# Designing a minibinder for a Death-on-curing family protein

The target is a Death-on-curing family protein: MSTPEKLSPLARHIIFVQTQIIHRSDLPEDRGAAGIVRDYGVFGSIDFFLEYEAKFDTLADSVKRVAWILYAIAVRHPFQNGNKRTAFIVADAILREEWGFHIGASQSEKGNFLIEVADYQHDVDDVERWIWKYLEKN

The starting binder is: MSEHEEAYEEYQKARNEFKKEYSKAVKEGDKEEMKKALAKFYAKDYEIMKKYLGVDKEEYIRIFNRFVNR

This is the structural model for those sequences.
Amino acid sequence: MSTPEKLSPLARHIIFVQTQIIHRSDLPEDRGAAGIVRDYGVFGSIDFFLEYEAKFDTLADSVKRVAWILYAIAVRHPFQNGNKRTAFIVADAILREEWGFHIGASQSEKGNFLIEVADYQHDVDDVERWIWKYLEKN
Amino acid sequence: MSEHEEAYEEYQKARNEFKKEYSKAVKEGDKEEMKKALAKFYAKDYEIMKKYLGVDKEEYIRIFNRFVNR
């Protein structure tokens, strides 16, 4: 069983991002949701995938890794709230921090796609293709 | 198909070839073939970034070294 002290650095980063999103939010539905994780198992599955399926430090594997992170958070809803926002922001932040790239989709393009992912309209390969479609150098 | 969709397709093909070569080398314990497979994959990664994202070789090496050393 995963606990905060046994979470990977990536899982801690994801939770930190969610907490910041919720703390900065004025939305009534976000009140009290900072750091509230309903399913820690999602983080274990992310860690497993990254270790076994996309472990190399190439841009291409990095895109595959962030696609899986975005997909898993948006689809499996590990948090009480803020799952779609957290999914996108974490994926985008990793690309910015590690490669100097970002996902240059418009606000409406991001919102529509994340809603579709959360509604089970895309598999993880679709997410990977979508990220490649909008990938831009900073 | 956009340029970036083409990048995705080229990468998937290169990655599939890499996985076959690397898995075989690991199973055989052949460290030199592991290094060759990795070098080939990194060279293709650079070619894709150069072609589709305008990354030159000097920039790619700086980016790559930063990640490897983390």

All structures and outcomes here are computed predictions, not laboratory measurements.

## Mutant 1

Problem: The binder changes H4→F + Q12→E + R15→F + Y42→F would impair recognition of the target. True?

Solution: True, predicted recognition is impaired. Three polar side chains give way to phenylalanine, and helix 1 becomes more negative. Neither the start nor this mutant is placed reliably on the target, so contacts cannot explain the decline.

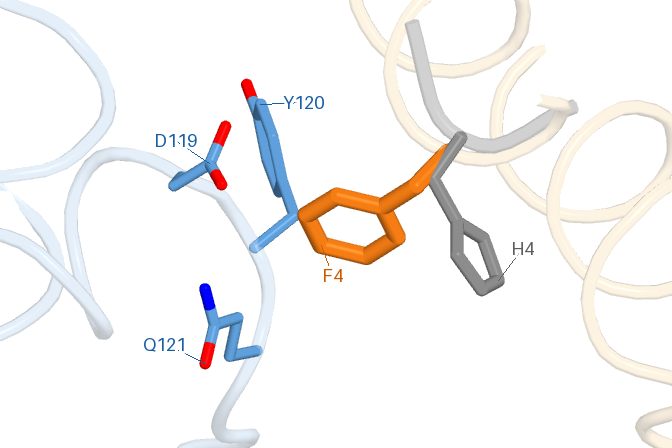
H4→F, with the old side chain gray, the new one orange and target D119, Y120 and Q121 blue, the old binder overlaid on the new pose. Here and below, any dashes link polar atoms that lie close in one sampled model; the text goes by what most predictions agree on, which may be fewer bonds.

## Mutant 2

Problem: Could you say whether the binder attaches better after Y11→K + R15→W + F64→Y?

Solution: No, it is predicted to attach less well. Helix 1 trades a ring for a positive charge at 11 and does the reverse at 15, while helix 3 gains a hydroxyl. The binding arrangement remains uncertain.

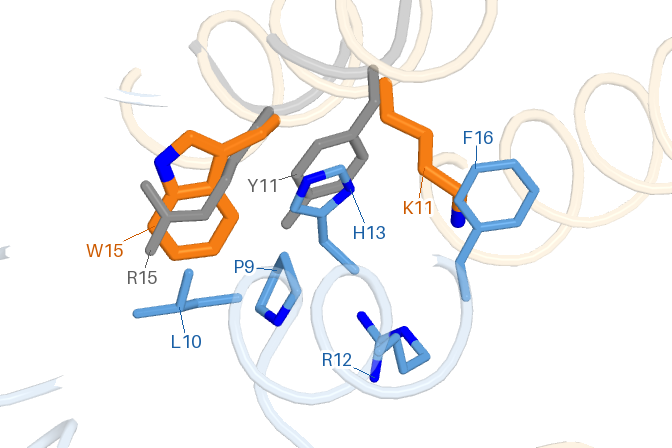
R15→W and Y11→K, overlaid on the new pose near target P9, L10, R12, H13 and F16.

## Mutant 3

Problem: Is Q12→E + D45→Q + E59→K + F67→W favourable or unfavourable for binding?

Solution: Unfavourable, by prediction. Charges shift on all three binder helices and the ring at 67 grows, but there is no dependable complex from which to read a cause.

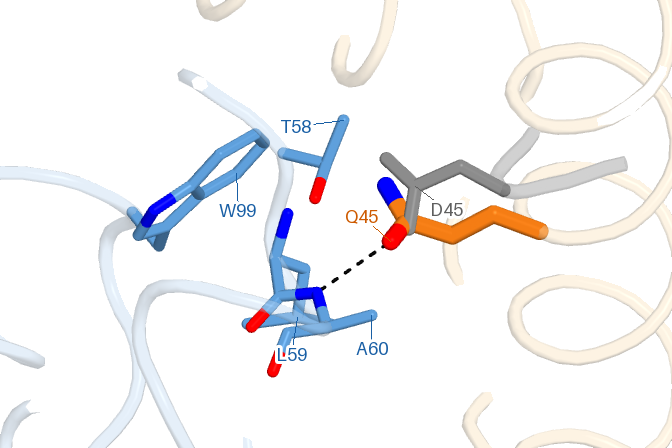
D45→Q with target T58, L59, A60 and W99.

## Mutant 4

Problem: R15→T + Y42→V + E59→P would weaken recognition. True?

Solution: True, modelled recognition weakens. Threonine, valine and especially proline are poorer helix formers than the residues they replace and may strain the binder, though no trustworthy contacts are available to explain the result.

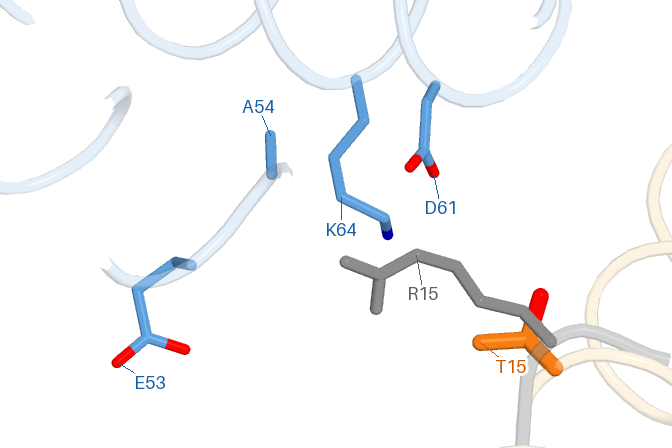
R15→T with target E53, A54, D61 and K64.

## Mutant 5

Problem: After Y8→E + Y11→M + L53→Q + G54→Y, does the binder attach better than before?

Solution: No, it is expected to attach less well. Helix 1 loses two rings, position 53 turns polar and a loop loses its flexible glycine. Placement is again too uncertain to suggest a cause, and the start remains the best design so far.

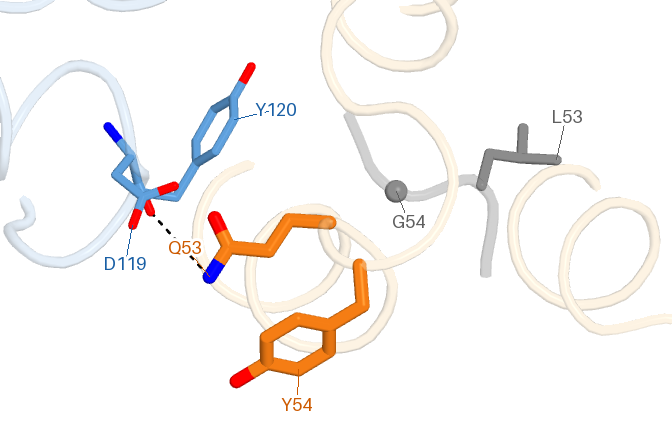
L53→Q and G54→Y, overlaid on the new pose near target D119 and Y120.

## Mutant 6

Problem: Is R66→E favourable or unfavourable for binding?

Solution: Unfavourable in the prediction, so it is dropped. This charge reversal on binder helix 3 is the only change and is therefore responsible, although no reliable contact shows why.

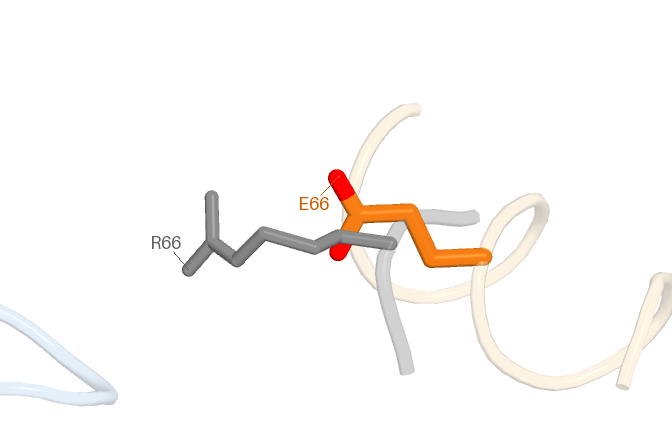
R66→E, overlaid on the new pose, with no target residue near enough to draw.

## Mutant 7

Problem: F41→I would impair recognition of the target. True?

Solution: Not true; predicted recognition improves greatly, and the binder now takes up a well-defined position. I41, on helix 2, makes no consistent target contact itself, so the benefit may be indirect: replacing the ring with a smaller, branched hydrophobic side chain could let the helices settle against the target. This becomes the best design so far.

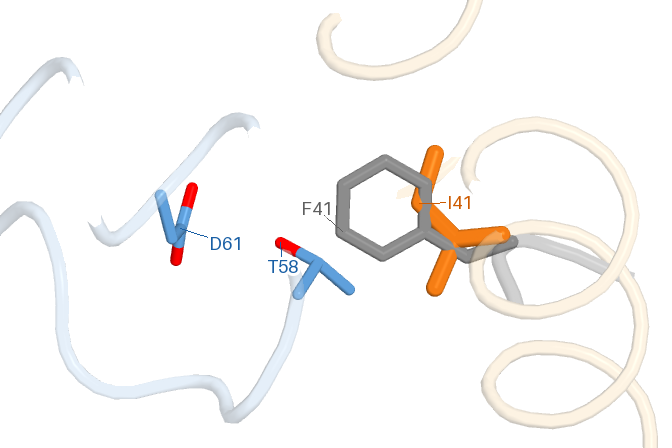
F41→I with target T58 and D61.

## Mutant 8

Problem: Could you say whether adding A7→L + Y11→R + R15→Y + L53→I makes the binder attach better?

Solution: No, predicted attachment is far poorer, and the changes are discarded. Beforehand, binder A7 rests on target W132, binder Y11 hydrogen-bonds to target T58 and D61, binder R15 forms a salt bridge with that same D61, and binder L53 lies against target F101 and L135. Afterwards the binder has no reliable placement. Disturbing polar and hydrophobic contacts together is a plausible cause, but no single change can be blamed.

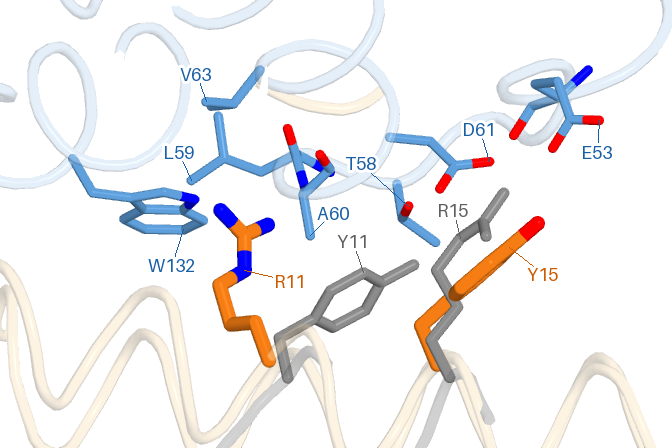
R15→Y and Y11→R, overlaid on the earlier pose near target E53, T58, A60, D61 and W132.

## Mutant 9

Problem: Is V68→K favourable or unfavourable for binding?

Solution: Neither; it looks neutral in the prediction. Neither valine nor lysine at this helix 3 position keeps in contact with the target. Shifts elsewhere seem to cancel: binder Y11, for example, loses its hydrogen bond to target T58 but settles against target L59 and W132. The best design so far is unchanged.

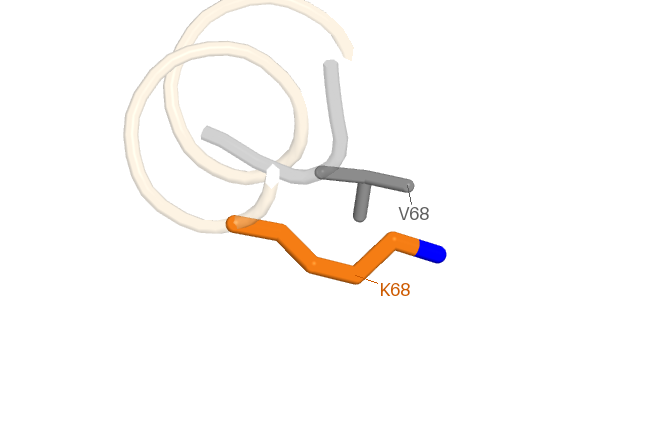
V68→K, with no target residue near enough to draw.

## Mutant 10

Problem: L53→F + F64→V + V68→K would weaken recognition. True?

Solution: Not true; modelled recognition is far better, and all three changes are kept. At the end of binder helix 2, F53 retains leucine's contacts with target F101 and L135 and also reaches W132. Binder V64 only grazes target D57, and K68 still has no lasting partner. Elsewhere, binder Y42 gains a hydrogen bond to the backbone of target D57.

A larger ring filling an aromatic, hydrophobic patch is a reasonable explanation. However, while V68→K alone looks neutral, the effects of L53→F and F64→V cannot be separated.

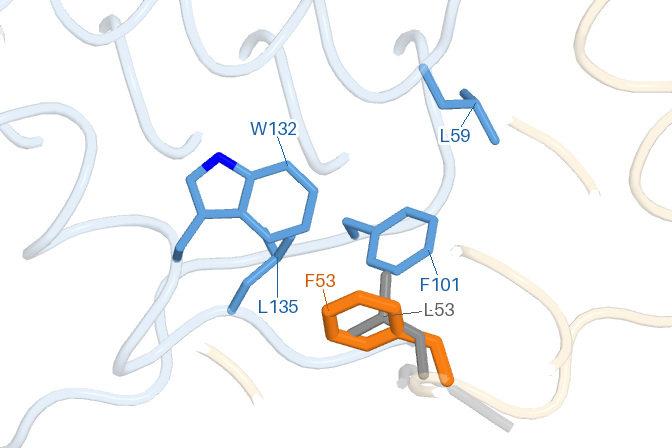
L53→F with target L59, F101, W132 and L135.

## Mutant 11

Problem: After H4→K + A7→R + I48→V + F67→L, does the binder attach better than before?

Solution: Yes, it is predicted to attach better, and all four changes carry forward. On binder helix 1, K4 keeps histidine's hydrogen bond to the backbone of target W132, adds one from its own backbone and leans on that residue. R7 gives up alanine's contact with W132, whereas V48 on helix 2 preserves isoleucine's. On helix 3, L67 still meets target D57 and W99 and now touches E98. Binder Y8 also gains a hydrogen bond to target E128. The credit belongs to the set as a whole.

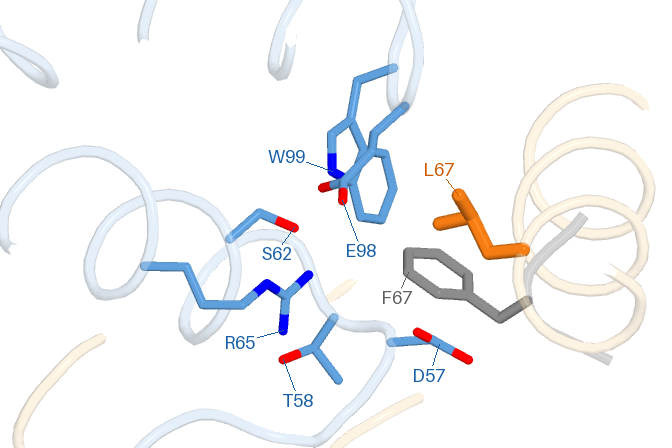
F67→L with target D57, R65, E98 and W99.

## Mutant 12

Problem: Is K19→E + G54→P + E59→Q favourable or unfavourable for binding?

Solution: Unfavourable as computed, so it is set aside. Salt bridges disappear between binder K19 and target E53, and between binder E59 and target K137. The new E19 lies against target F56, and P54 in the loop sits more closely on target K137 than glycine does, but this packing apparently fails to make up for the lost charge pairs.

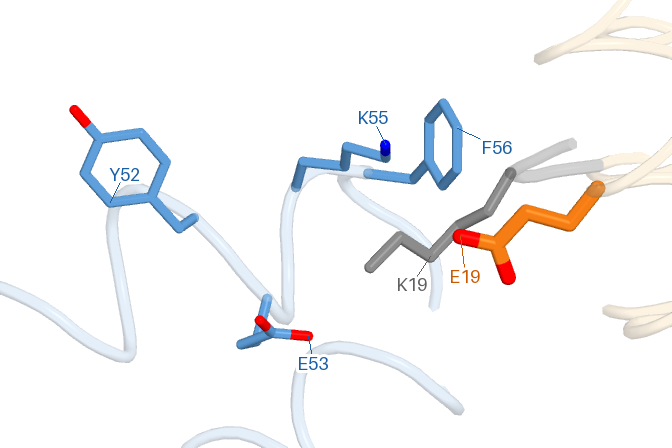
K19→E with target Y52, E53, K55 and F56.

## Mutant 13

Problem: K4→F + E5→W + Q12→K + I41→D would impair recognition. True?

Solution: True, predicted recognition is severely impaired, and the mutant, which has no dependable placement, is dropped. Bulky rings replace binder K4 and E5, which contact target W132 and K133 respectively. Binder Q12, a hydrogen-bond partner of target K64, becomes a lysine that could repel it. Binder I41, by now resting on target T58, becomes a charged residue that would be costly to bury. Any of these may contribute.

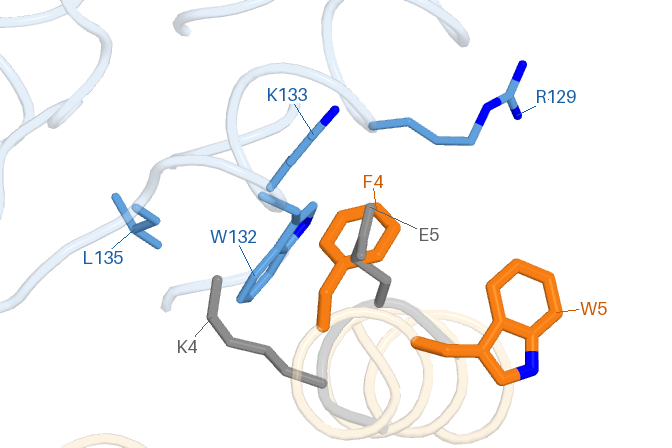
K4→F and E5→W with target R129, W132, K133 and L135.

## Mutant 14

Problem: Could you say whether the binder attaches better after R15→K + Y60→E + R70→Y?

Solution: No, it is expected to attach far less well, and nothing is kept. Binder K15 still touches target A60 but lacks arginine's salt bridge to target D61 and hydrogen bond to the backbone of E53, suggesting that charge alone cannot replace arginine's reach and shape. Binder E60 loses tyrosine's packing against target W99, and binder Y70 loses arginine's salt bridges to target D57 and E98. The share of each loss is unknown.

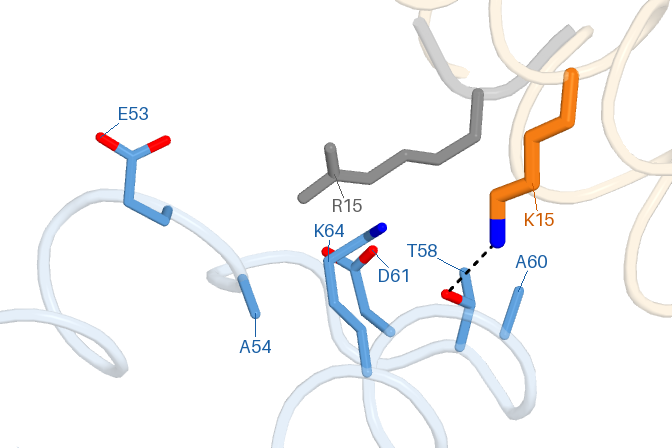
R15→K with target E53, A60, D61 and K64.

## Mutant 15

Problem: Is F18→M + F53→V + R70→E favourable or unfavourable for binding?

Solution: Strongly unfavourable in the prediction; the complex becomes uncertain and the mutant is discarded. The binder loses the F18 ring that meets target F56, and the F53 ring that covers target L59, F101, W132 and L135, a patch probably too broad for valine. Binder E70 would also face the like charges of target D57 and E98. These possible causes are not tested separately.

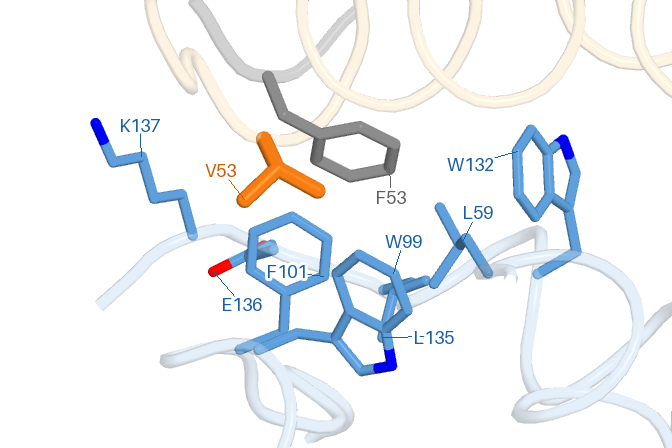
F53→V, overlaid on the earlier pose near target L59, F101, W132 and L135.

## Mutant 16

Problem: K19→D + L38→R + I41→L would weaken recognition. True?

Solution: True, modelled recognition falls sharply. Binder D19 loses lysine's salt bridge to target E53, while R38 and L41 on helix 2 maintain the contacts with target F56 and T58 respectively. Farther away, binder K4 loses its hold on target W132 and binder R7 bonds to that residue's backbone instead. This suggests a wider shift of the interface, which cannot be traced to one change.

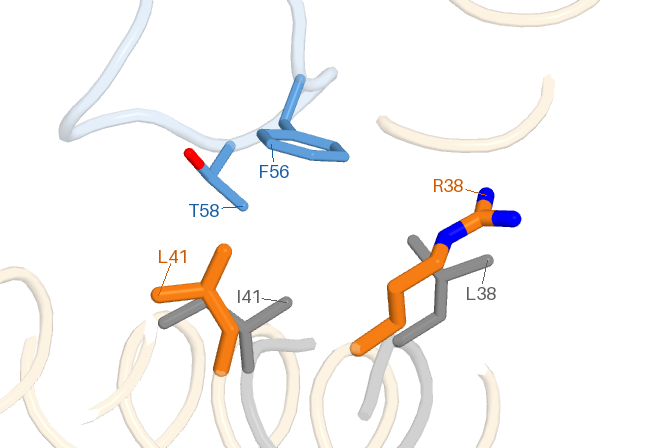
L38→R and I41→L with target F56 and T58.

## What this target wants from a binder

The best design overall is mutant 11, predicted to bind far better than the start. It carries H4→K + A7→R + F41→I + I48→V + L53→F + F64→V + F67→L + V68→K.

Its sequence is: MSEKEERYEEYQKARNEFKKEYSKAVKEGDKEEMKKALAKIYAKDYEVMKKYFGVDKEEYIRIVNRLKNR

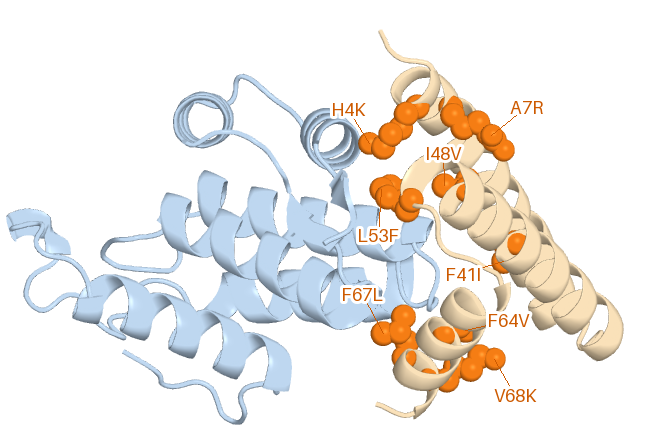
The whole final complex, with the target pale blue, the binder pale orange and side chains that differ from the start as orange spheres.

The predictions favour isoleucine over phenylalanine at binder position 41, the only improvement isolated to one change. They also favour a design that covers the target's exposed hydrophobic residues. Binder F53, Y8, Y11 and V48 gather around target W132; binder M49, Y60, I63 and L67 cover target W99; and binder F18, Y22 and L38 meet target F56. Aromatic or aliphatic side chains appear to suit these positions, though none is tested alone.

Around that packing, the favoured design supplies matched polar partners: binder R15 for target D61, K19 for target E53, R70 for target D57 and E98, and E59 for target K137. Binder K4, D45 and R66 hydrogen-bond to the target's backbone, and binder Q12 to target K64.

The predictions argue against glutamate at binder position 66, at least in the starting design. More tentatively, because these changes come in groups, they disfavour acidic residues at 19, 41, 60 and 70, replacing arginine at 15, and small, β-branched or polar side chains at 53.